# Substitutions in a minibinder against an addiction module antitoxin

The target is an addiction module antitoxin.

Target sequence: MTSIYWTPEATQDRDDIYNWIDADNPSAAADLDELIEQKAAALAPHPALGRPGRVAGTRELVVHRNYVLVYDVAGDAVRILRVLHARRQWPAITATRDPPERSDD

Starting binder: MKLTEEEKEKILRVMARRLEEAKEMGEEAVERVINLVKRVLSSMSIEDLEKMKELAAKMAKESGNYYYELLYRMAKRALEKKKAAQ

A model of the two together, with the target as the first chain:
């Protein structure tokens, strides 16, 4: 049986998204949160539903045109690693810089 | 901005589900979702909070679901805090 686990980081992302939308549109915040949950739950029976992610070993599932779930498959569990907003770096992620090609200097 | 009764019920259902999910994940997850719920309720007008409280009580009574009872208490406290701040 495949289970869905939310990392602390993904839970934080989900809460931040809720708060950001709720400030202007509480109903839309609730709608999006429900959609996020539904899309994550769909990964249990279909862990390959998303596309290969930009980070090796991860996959990405589009939830909404502006939101993506980043996840991996670890044994019999799907781990939701992040929930990203496509138009913003949220959370601000500069620590994921690749080892620089600059080292070939 | 004025929320319809249907929208308020939807918000309550989503929050009850988030609390139920968090219980499966442990105490830290529950604390995070409780704080989320507090923030959401604190952003509502007094009028909306009064209706949220009434709806949560009704939904708790109809379902027997502990999380609607918890949401009722949280809405009541948020309402009390907002009235005290006037």
């Amino acid at each position: 049986m495949t289970s869905i686990y939310w990392t602390p980081e993904a839970t934080q992302d989900r809460d931040d998204i809720y708060n950001w939308i709720d400030a202007d549109n509480p109903s839309a915040a609730a709608d999006l949160d429900e959609l996020i949950e539904q899309k994550a739950a769909a990964l249990a029976p279909h862990p390959a539903l998303g596309r290969p992610g930009r980070v090796a070993g991860t996959r990405e599932l589009v939830v909404h045109r502006n939101y993506v779930l980043v996840y991996d498959v670890a044994g019999d569990a799907v781990r939701i690693l992040r929930v990203l907003h496509a138009r913003r770096q949220w959370p601000a992620i500069t620590a994921t810089r690749d080892p620089p090609e600059r080292s070939d200097d | 901005m004025k929320l319809t009764e249907e929208e308020k019920e939807k918000i309550l259902r989503v929050m009850a589900r988030r609390l139920e999910e968090a219980k499966e994940m442990g105490e830290e997850a529950v604390e995070r979702v409780i704080n989320l719920v507090k923030r959401v309720l604190s952003s509502m007008s007094i009028e909306d909070l009064e209706k949220m409280k009434e709806l949560a009580a009704k939904m708790a009574k109809e379902s027997g679901n502990y999380y609607y009872e918890l949401l009722y208490r949280m809405a009541k406290r948020a309402l009390e805090k907002k009235k005290a701040a006037q």

All structures here are computed, and every binding outcome is inferred from them rather than measured.

## Around the target's Y18 and D31

The first mutant carries L36I in the binder's second helix, where leucine rests against the target's Y18. Here the substitution sharply lowers predicted binding, and the starting binder remains the best design so far. The mutant has no reliable placement on the target. Isoleucine matches leucine in size but branches closer to the backbone, so its shape may fit poorly among the present neighbours.

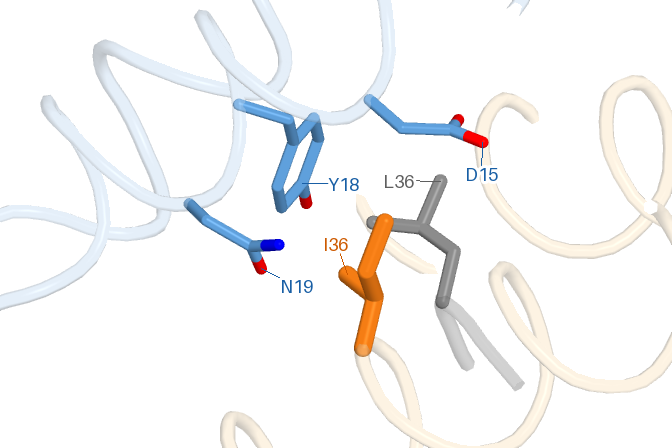
L36I beside the target's D15, Y18 and N19, with the old side chain in gray, the new one in orange and target residues in blue. These views use one predicted model apiece and draw its polar contacts as dashes; the description keeps to bonds found in a majority of the models.

M15A shortens a methionine in the binder's first helix that only grazes the target's Y18. Our model estimates that this greatly diminishes binding, and the methionine stays. No dependable complex emerges. So marginal a contact hardly explains the loss, but a long nonpolar side chain here may also support the binder's own packing.

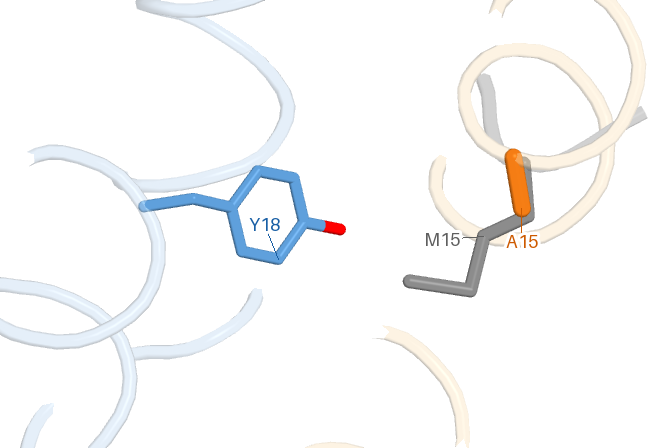
M15A beside the target's Y18.

L36A trims the binder leucine that lies on the target's Y18 to a methyl group. With L36A, the binder is expected to grip the target far worse, and the change is dropped. Its bound position is uncertain. Alanine suits a helix, so the likelier problem is too little nonpolar surface to cover the tyrosine ring.

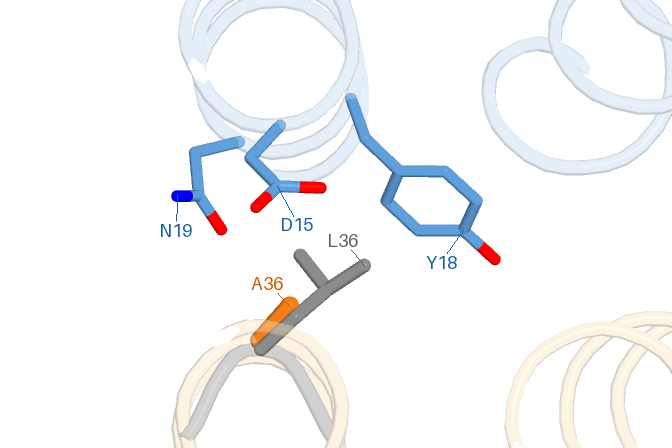
L36A, laid onto the earlier design's pose, with the target's D15, Y18 and N19.

The next mutant combines K10H and R32L. The binder's K10, in the first helix, hydrogen-bonds to the target's S27 and lies against its D31, forming a salt bridge. The binder's R32, in the second helix, just brushes the target's P8, T11 and D15. Built from the best design so far, this variant is predicted to be much the weaker binder, and neither substitution is kept. It cannot be docked with confidence. Both changes remove positive charge facing an acidic surface, a plausible cause, though their effects cannot be separated.

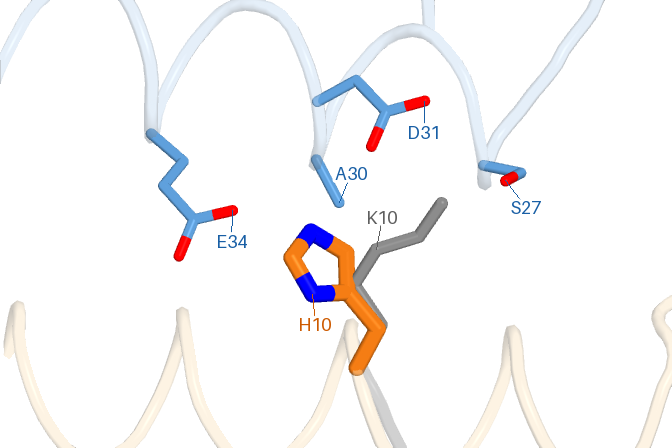
K10H, laid onto the earlier design's pose, with the target's S27, A30, D31 and E34.

L36S puts a small polar residue in place of the binder leucine touching the target's Y18. Here the substitution lowers predicted binding and is discarded. The arrangement of the complex is again unresolved. Serine probably offers the ring little to pack against, although that does not explain why the drop is milder than with alanine.

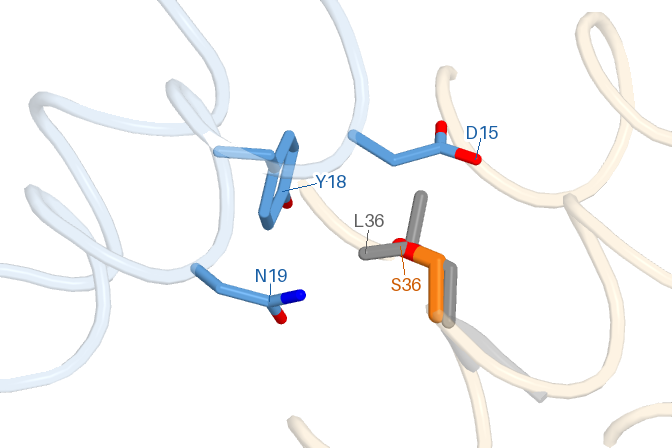
L36S, laid onto the earlier design's pose, with the target's D15, Y18 and N19.

K10G removes the binder side chain that reaches the target's S27 and D31. Our model estimates a steep fall in binding, so lysine is retained. The prediction settles on no trustworthy binding mode. Glycine cannot form the salt bridge and also tends to destabilize helices, and either effect could contribute.

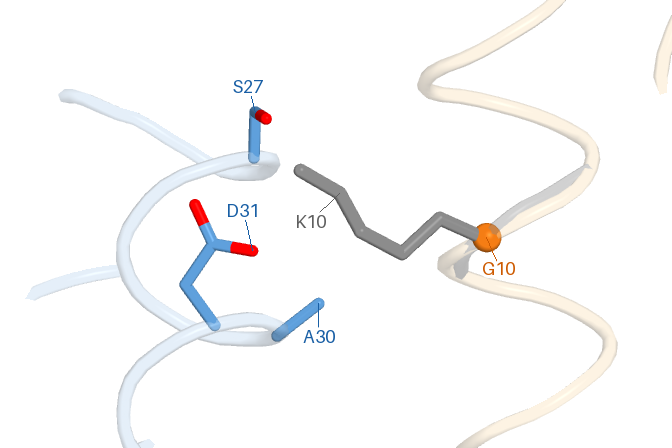
K10G, laid onto the earlier design's pose, with the target's S27, A30 and D31.

## Around the target's R14, D33 and E37

R18Y replaces an arginine in the binder's first helix that forms salt bridges with the target's D15 and D33. It also packs against D33 and against the target's R14, despite the like charge of the latter. With R18Y, the modelled grip is far worse, and the substitution is set aside. No convincing complex is found. Pairing with the aspartates probably outweighs the nearby repulsion, and a neutral, rigid tyrosine cannot reproduce it.

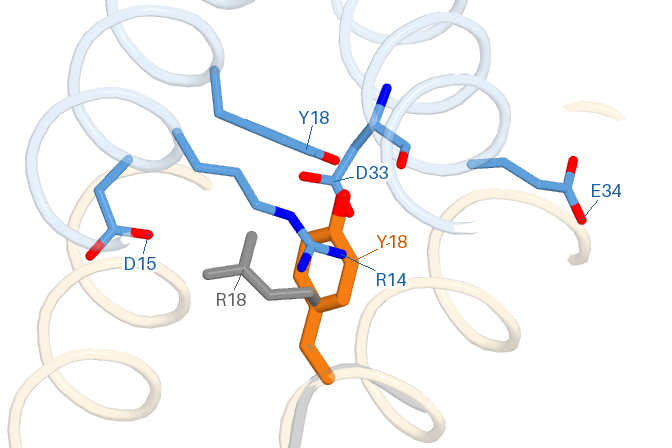
R18Y, laid onto the earlier design's pose, with the target's R14, D15, Y18, D33 and E34.

V14Y and R39L are made together. The binder's V14, in the first helix, sits against the target's A30 and D33, while its R39, in the second, touches the target's N19. Relative to the best design so far, this variant is computed to be a far weaker binder, and both changes are abandoned. Its orientation on the target is unclear. Tyrosine may crowd the space valine fills, and leucine may suit the polar asparagine poorly, but this mutant cannot tell the two apart.

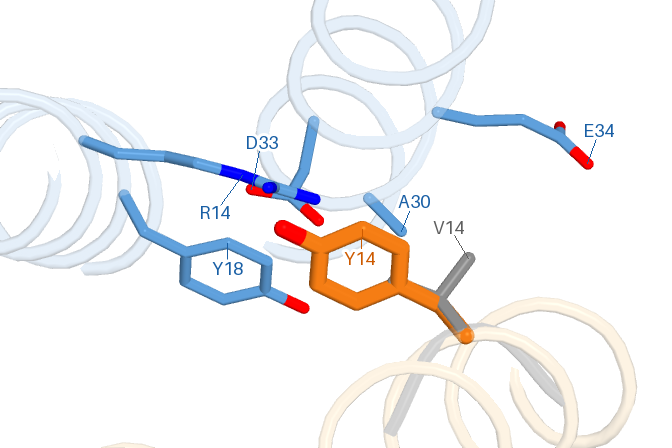
V14Y, laid onto the earlier design's pose, with the target's R14, Y18, A30, D33 and E34.

L36V returns to the binder leucine on the target's Y18, substituting a shorter nonpolar residue. Here the change markedly lowers predicted binding, and leucine stays. The model cannot place the mutant reliably. Valine may lack the reach to meet the ring, suggesting that nonpolar character alone is insufficient.

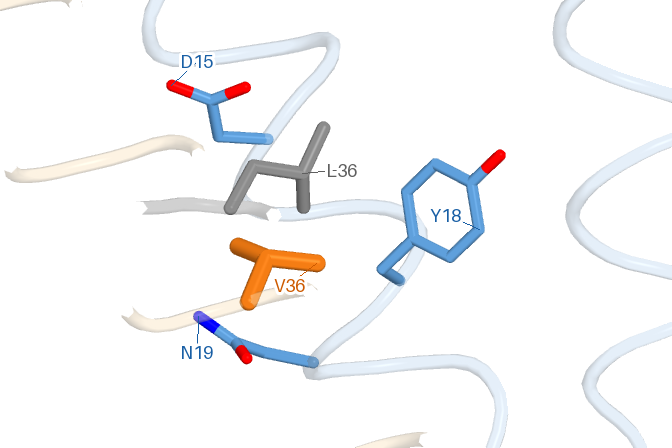
L36V beside the target's D15, Y18 and N19.

V14F, made alone, puts an aromatic ring where the binder's valine meets the target's A30 and D33. Our model estimates that it strongly diminishes binding, and it is not adopted. No credible pose results. The two helices probably approach too closely here to admit a ring, which would also fit the mutant containing V14Y.

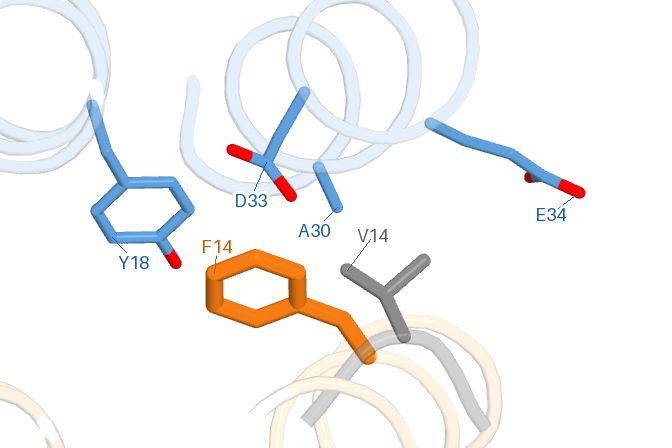
V14F beside the target's Y18, A30, D33 and E34.

E21Q neutralizes a glutamate in the binder's first helix that forms a salt bridge with the target's R14 but also lies near the target's negatively charged E37. With E21Q, the binder is predicted to grip the target better, and this becomes the best design so far. Q21 gives up the salt bridge and hydrogen-bonds to E37. Elsewhere, the binder's K10 gains packing against the target's A30 and E34, and its V14 against E34, while its M25 leaves the target's W6. Turning a repulsion into a hydrogen bond, with little change in size, appears to be worth more than the lost ion pair.

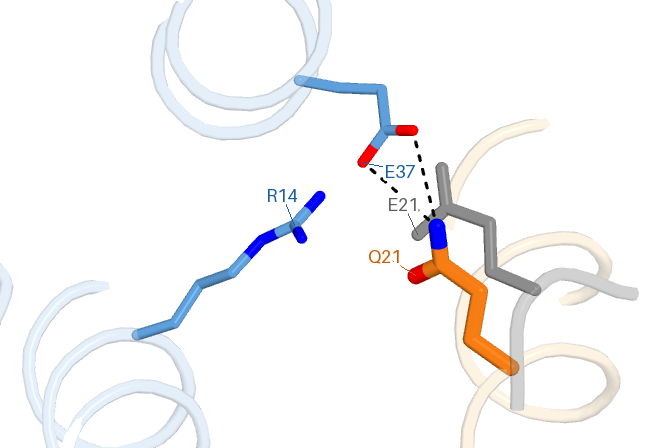
E21Q beside the target's R14 and E37.

## The target's Y18 to D31 stretch

L36A is now tested on the E21Q background, where the binder's leucine contacts the target's Y18 and N19. The variant is predicted to bind much more weakly than the best design so far and is not carried forward. Once more the complex is poorly defined. The need for bulk at this position evidently persists with Q21 present.

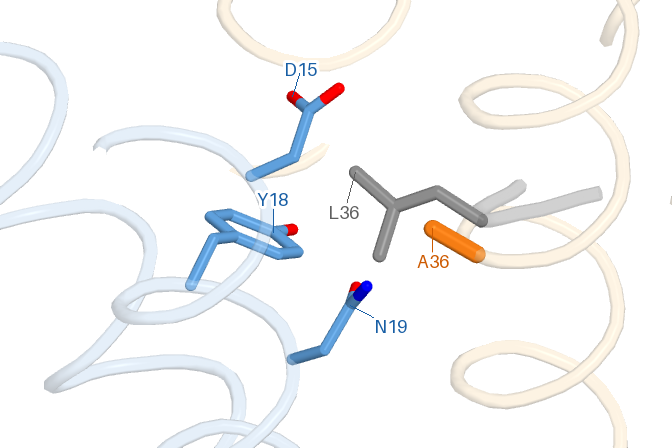
L36A beside the target's D15, Y18 and N19.

L36Y enlarges the same binder residue next to the target's Y18 and N19. Here the substitution severely lowers predicted binding, so leucine is kept. The mutant has no well-supported bound position. Tyrosine may be too large and rigid for the site, which, taken with the smaller replacements, suggests a narrow tolerance for size.

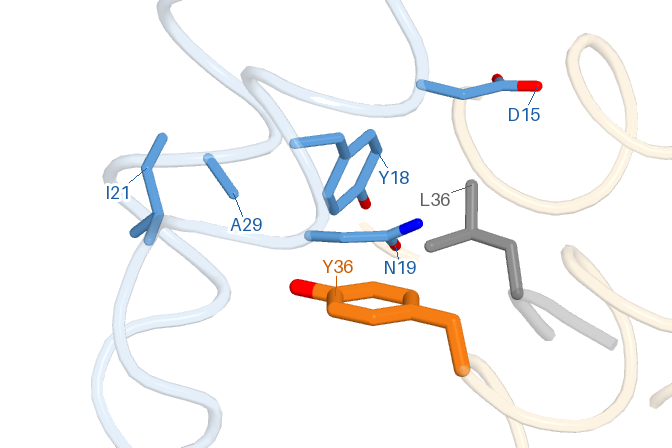
L36Y beside the target's D15, Y18, N19, I21 and A29.

V40R changes a valine in the binder's second helix that packs against the target's Y18 and D22. Our model estimates that it greatly boosts binding, and it joins E21Q in the best design so far. R40 no longer packs on Y18, but lies along the target's D22 and P26 and forms a salt bridge with D22. The binder's M1 also comes to touch P26. Arginine probably succeeds because its long stem supplies packing while its charged tip complements an aspartate that valine could only touch.

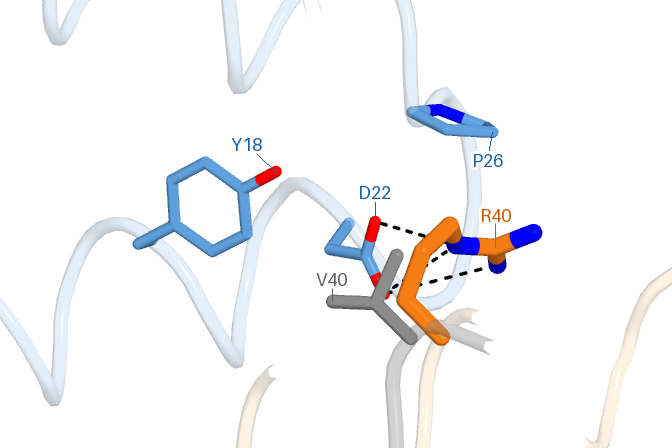
V40R beside the target's Y18, D22 and P26.

R40M exchanges that binder arginine, with its contacts to the target's D22 and P26, for a long uncharged residue. With R40M, the expected grip is far worse, and arginine is retained. M40 still touches D22 but loses the salt bridge and the contact with P26. The binder's M15 gains packing on the target's Y18, while its M1 parts from the target's P26 and its V14 from the target's E34. Length alone seems inadequate, which points to charge as a large part of the benefit of R40.

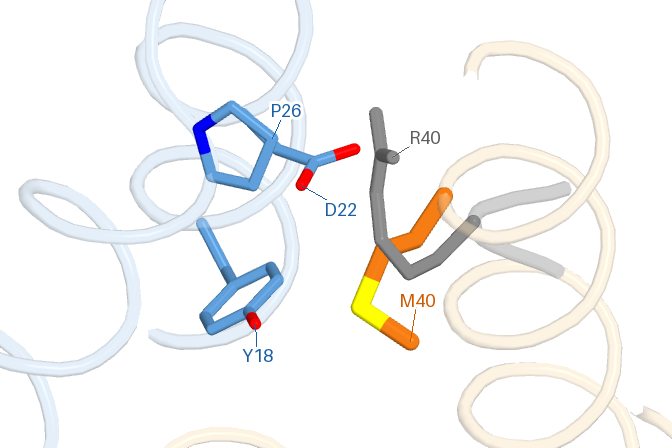
R40M beside the target's Y18, D22 and P26.

K10Q alters the binder lysine that now packs against the target's A30 and D31 and forms a salt bridge with D31. Made from the best design so far, the variant is modelled as by far the weaker binder and is rejected. Its placement is too uncertain to assign contacts. Glutamine is polar and helix-friendly, so the missing positive charge is the likely cause, consistent with the glycine and histidine mutants.

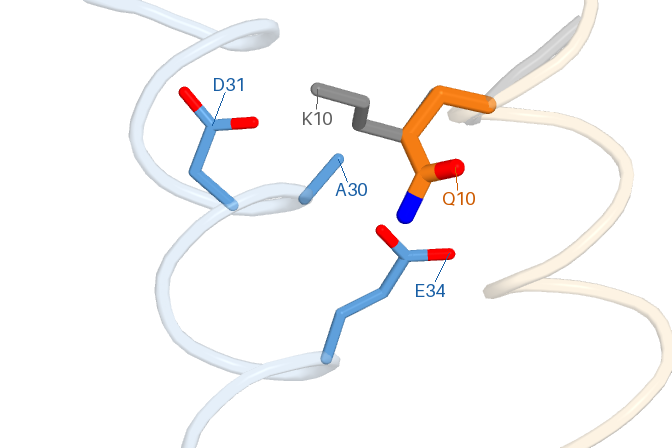
K10Q, laid onto the earlier design's pose, with the target's A30, D31 and E34.

M15L and L36I are introduced together, one in each of the binder's first two helices. The binder's M15 is only in glancing contact with the target's Y18, and its L36 now rests on the target's D15 and N19. Here the pair raises predicted binding, and both substitutions are kept. L15 packs against Y18, and I36 contacts Y18 as well as D15 and N19, so the two may jointly enclose the ring more snugly. Neither can be credited alone. L36I was strongly unfavourable in the starting binder, and its different fate here could reflect L15, the earlier Q21 and R40, or a combination.

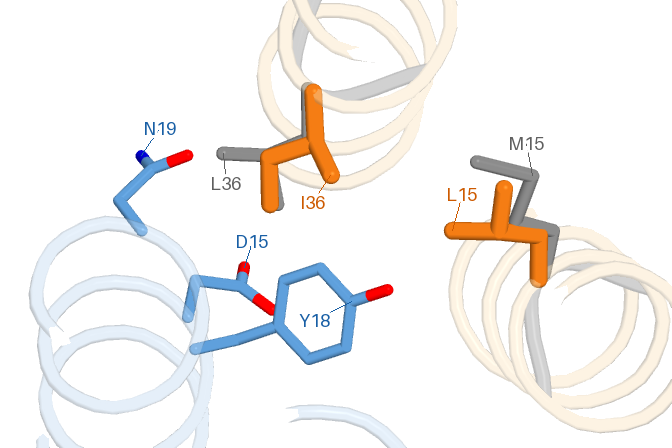
M15L and L36I beside the target's D15, Y18 and N19.

## The interface as a whole

The best design overall carries M15L, E21Q, L36I and V40R. It is predicted to bind far better than the starting binder, with a confidently modelled interface.

Final binder: MKLTEEEKEKILRVLARRLEQAKEMGEEAVERVINIVKRRLSSMSIEDLEKMKELAAKMAKESGNYYYELLYRMAKRALEKKKAAQ

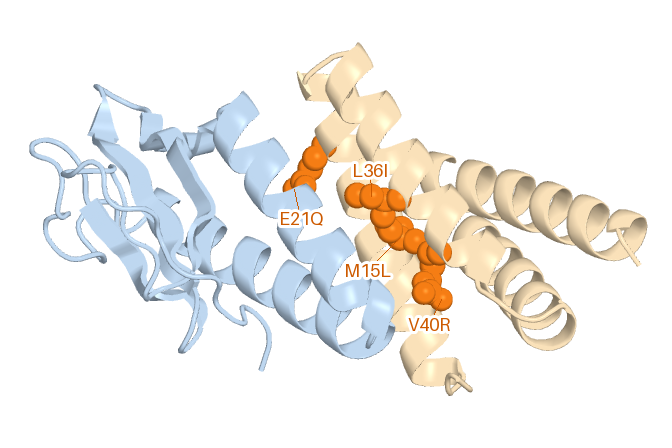
The final complex, with the target in pale blue, the binder in pale orange and the side chains that differ from the start as orange spheres.

The predictions favor positive side chains opposite this target's helical aspartates: binder K10 against D31, binder R18 against D15 and near D33, and binder R40 against D22. Every mutant that removes one of these charges is predicted to bind much worse. In the final model, the binder's R13 also pairs with the target's E34 and its R32 with the target's D15, though neither was tested alone. Opposite the target's E37, a neutral hydrogen-bonding glutamine at binder position 21 is preferred to glutamate.

Around the target's Y18, the predictions favor medium-sized aliphatic residues at binder positions 15 and 36, best as leucine and isoleucine together with Q21 and R40. Against the target's A30 and D33, they favor a compact valine at binder position 14. They argue against aromatic rings at binder positions 14, 18 and 36, against small residues at 15 and 36, and against assuming that a conservative swap behaves the same in every background.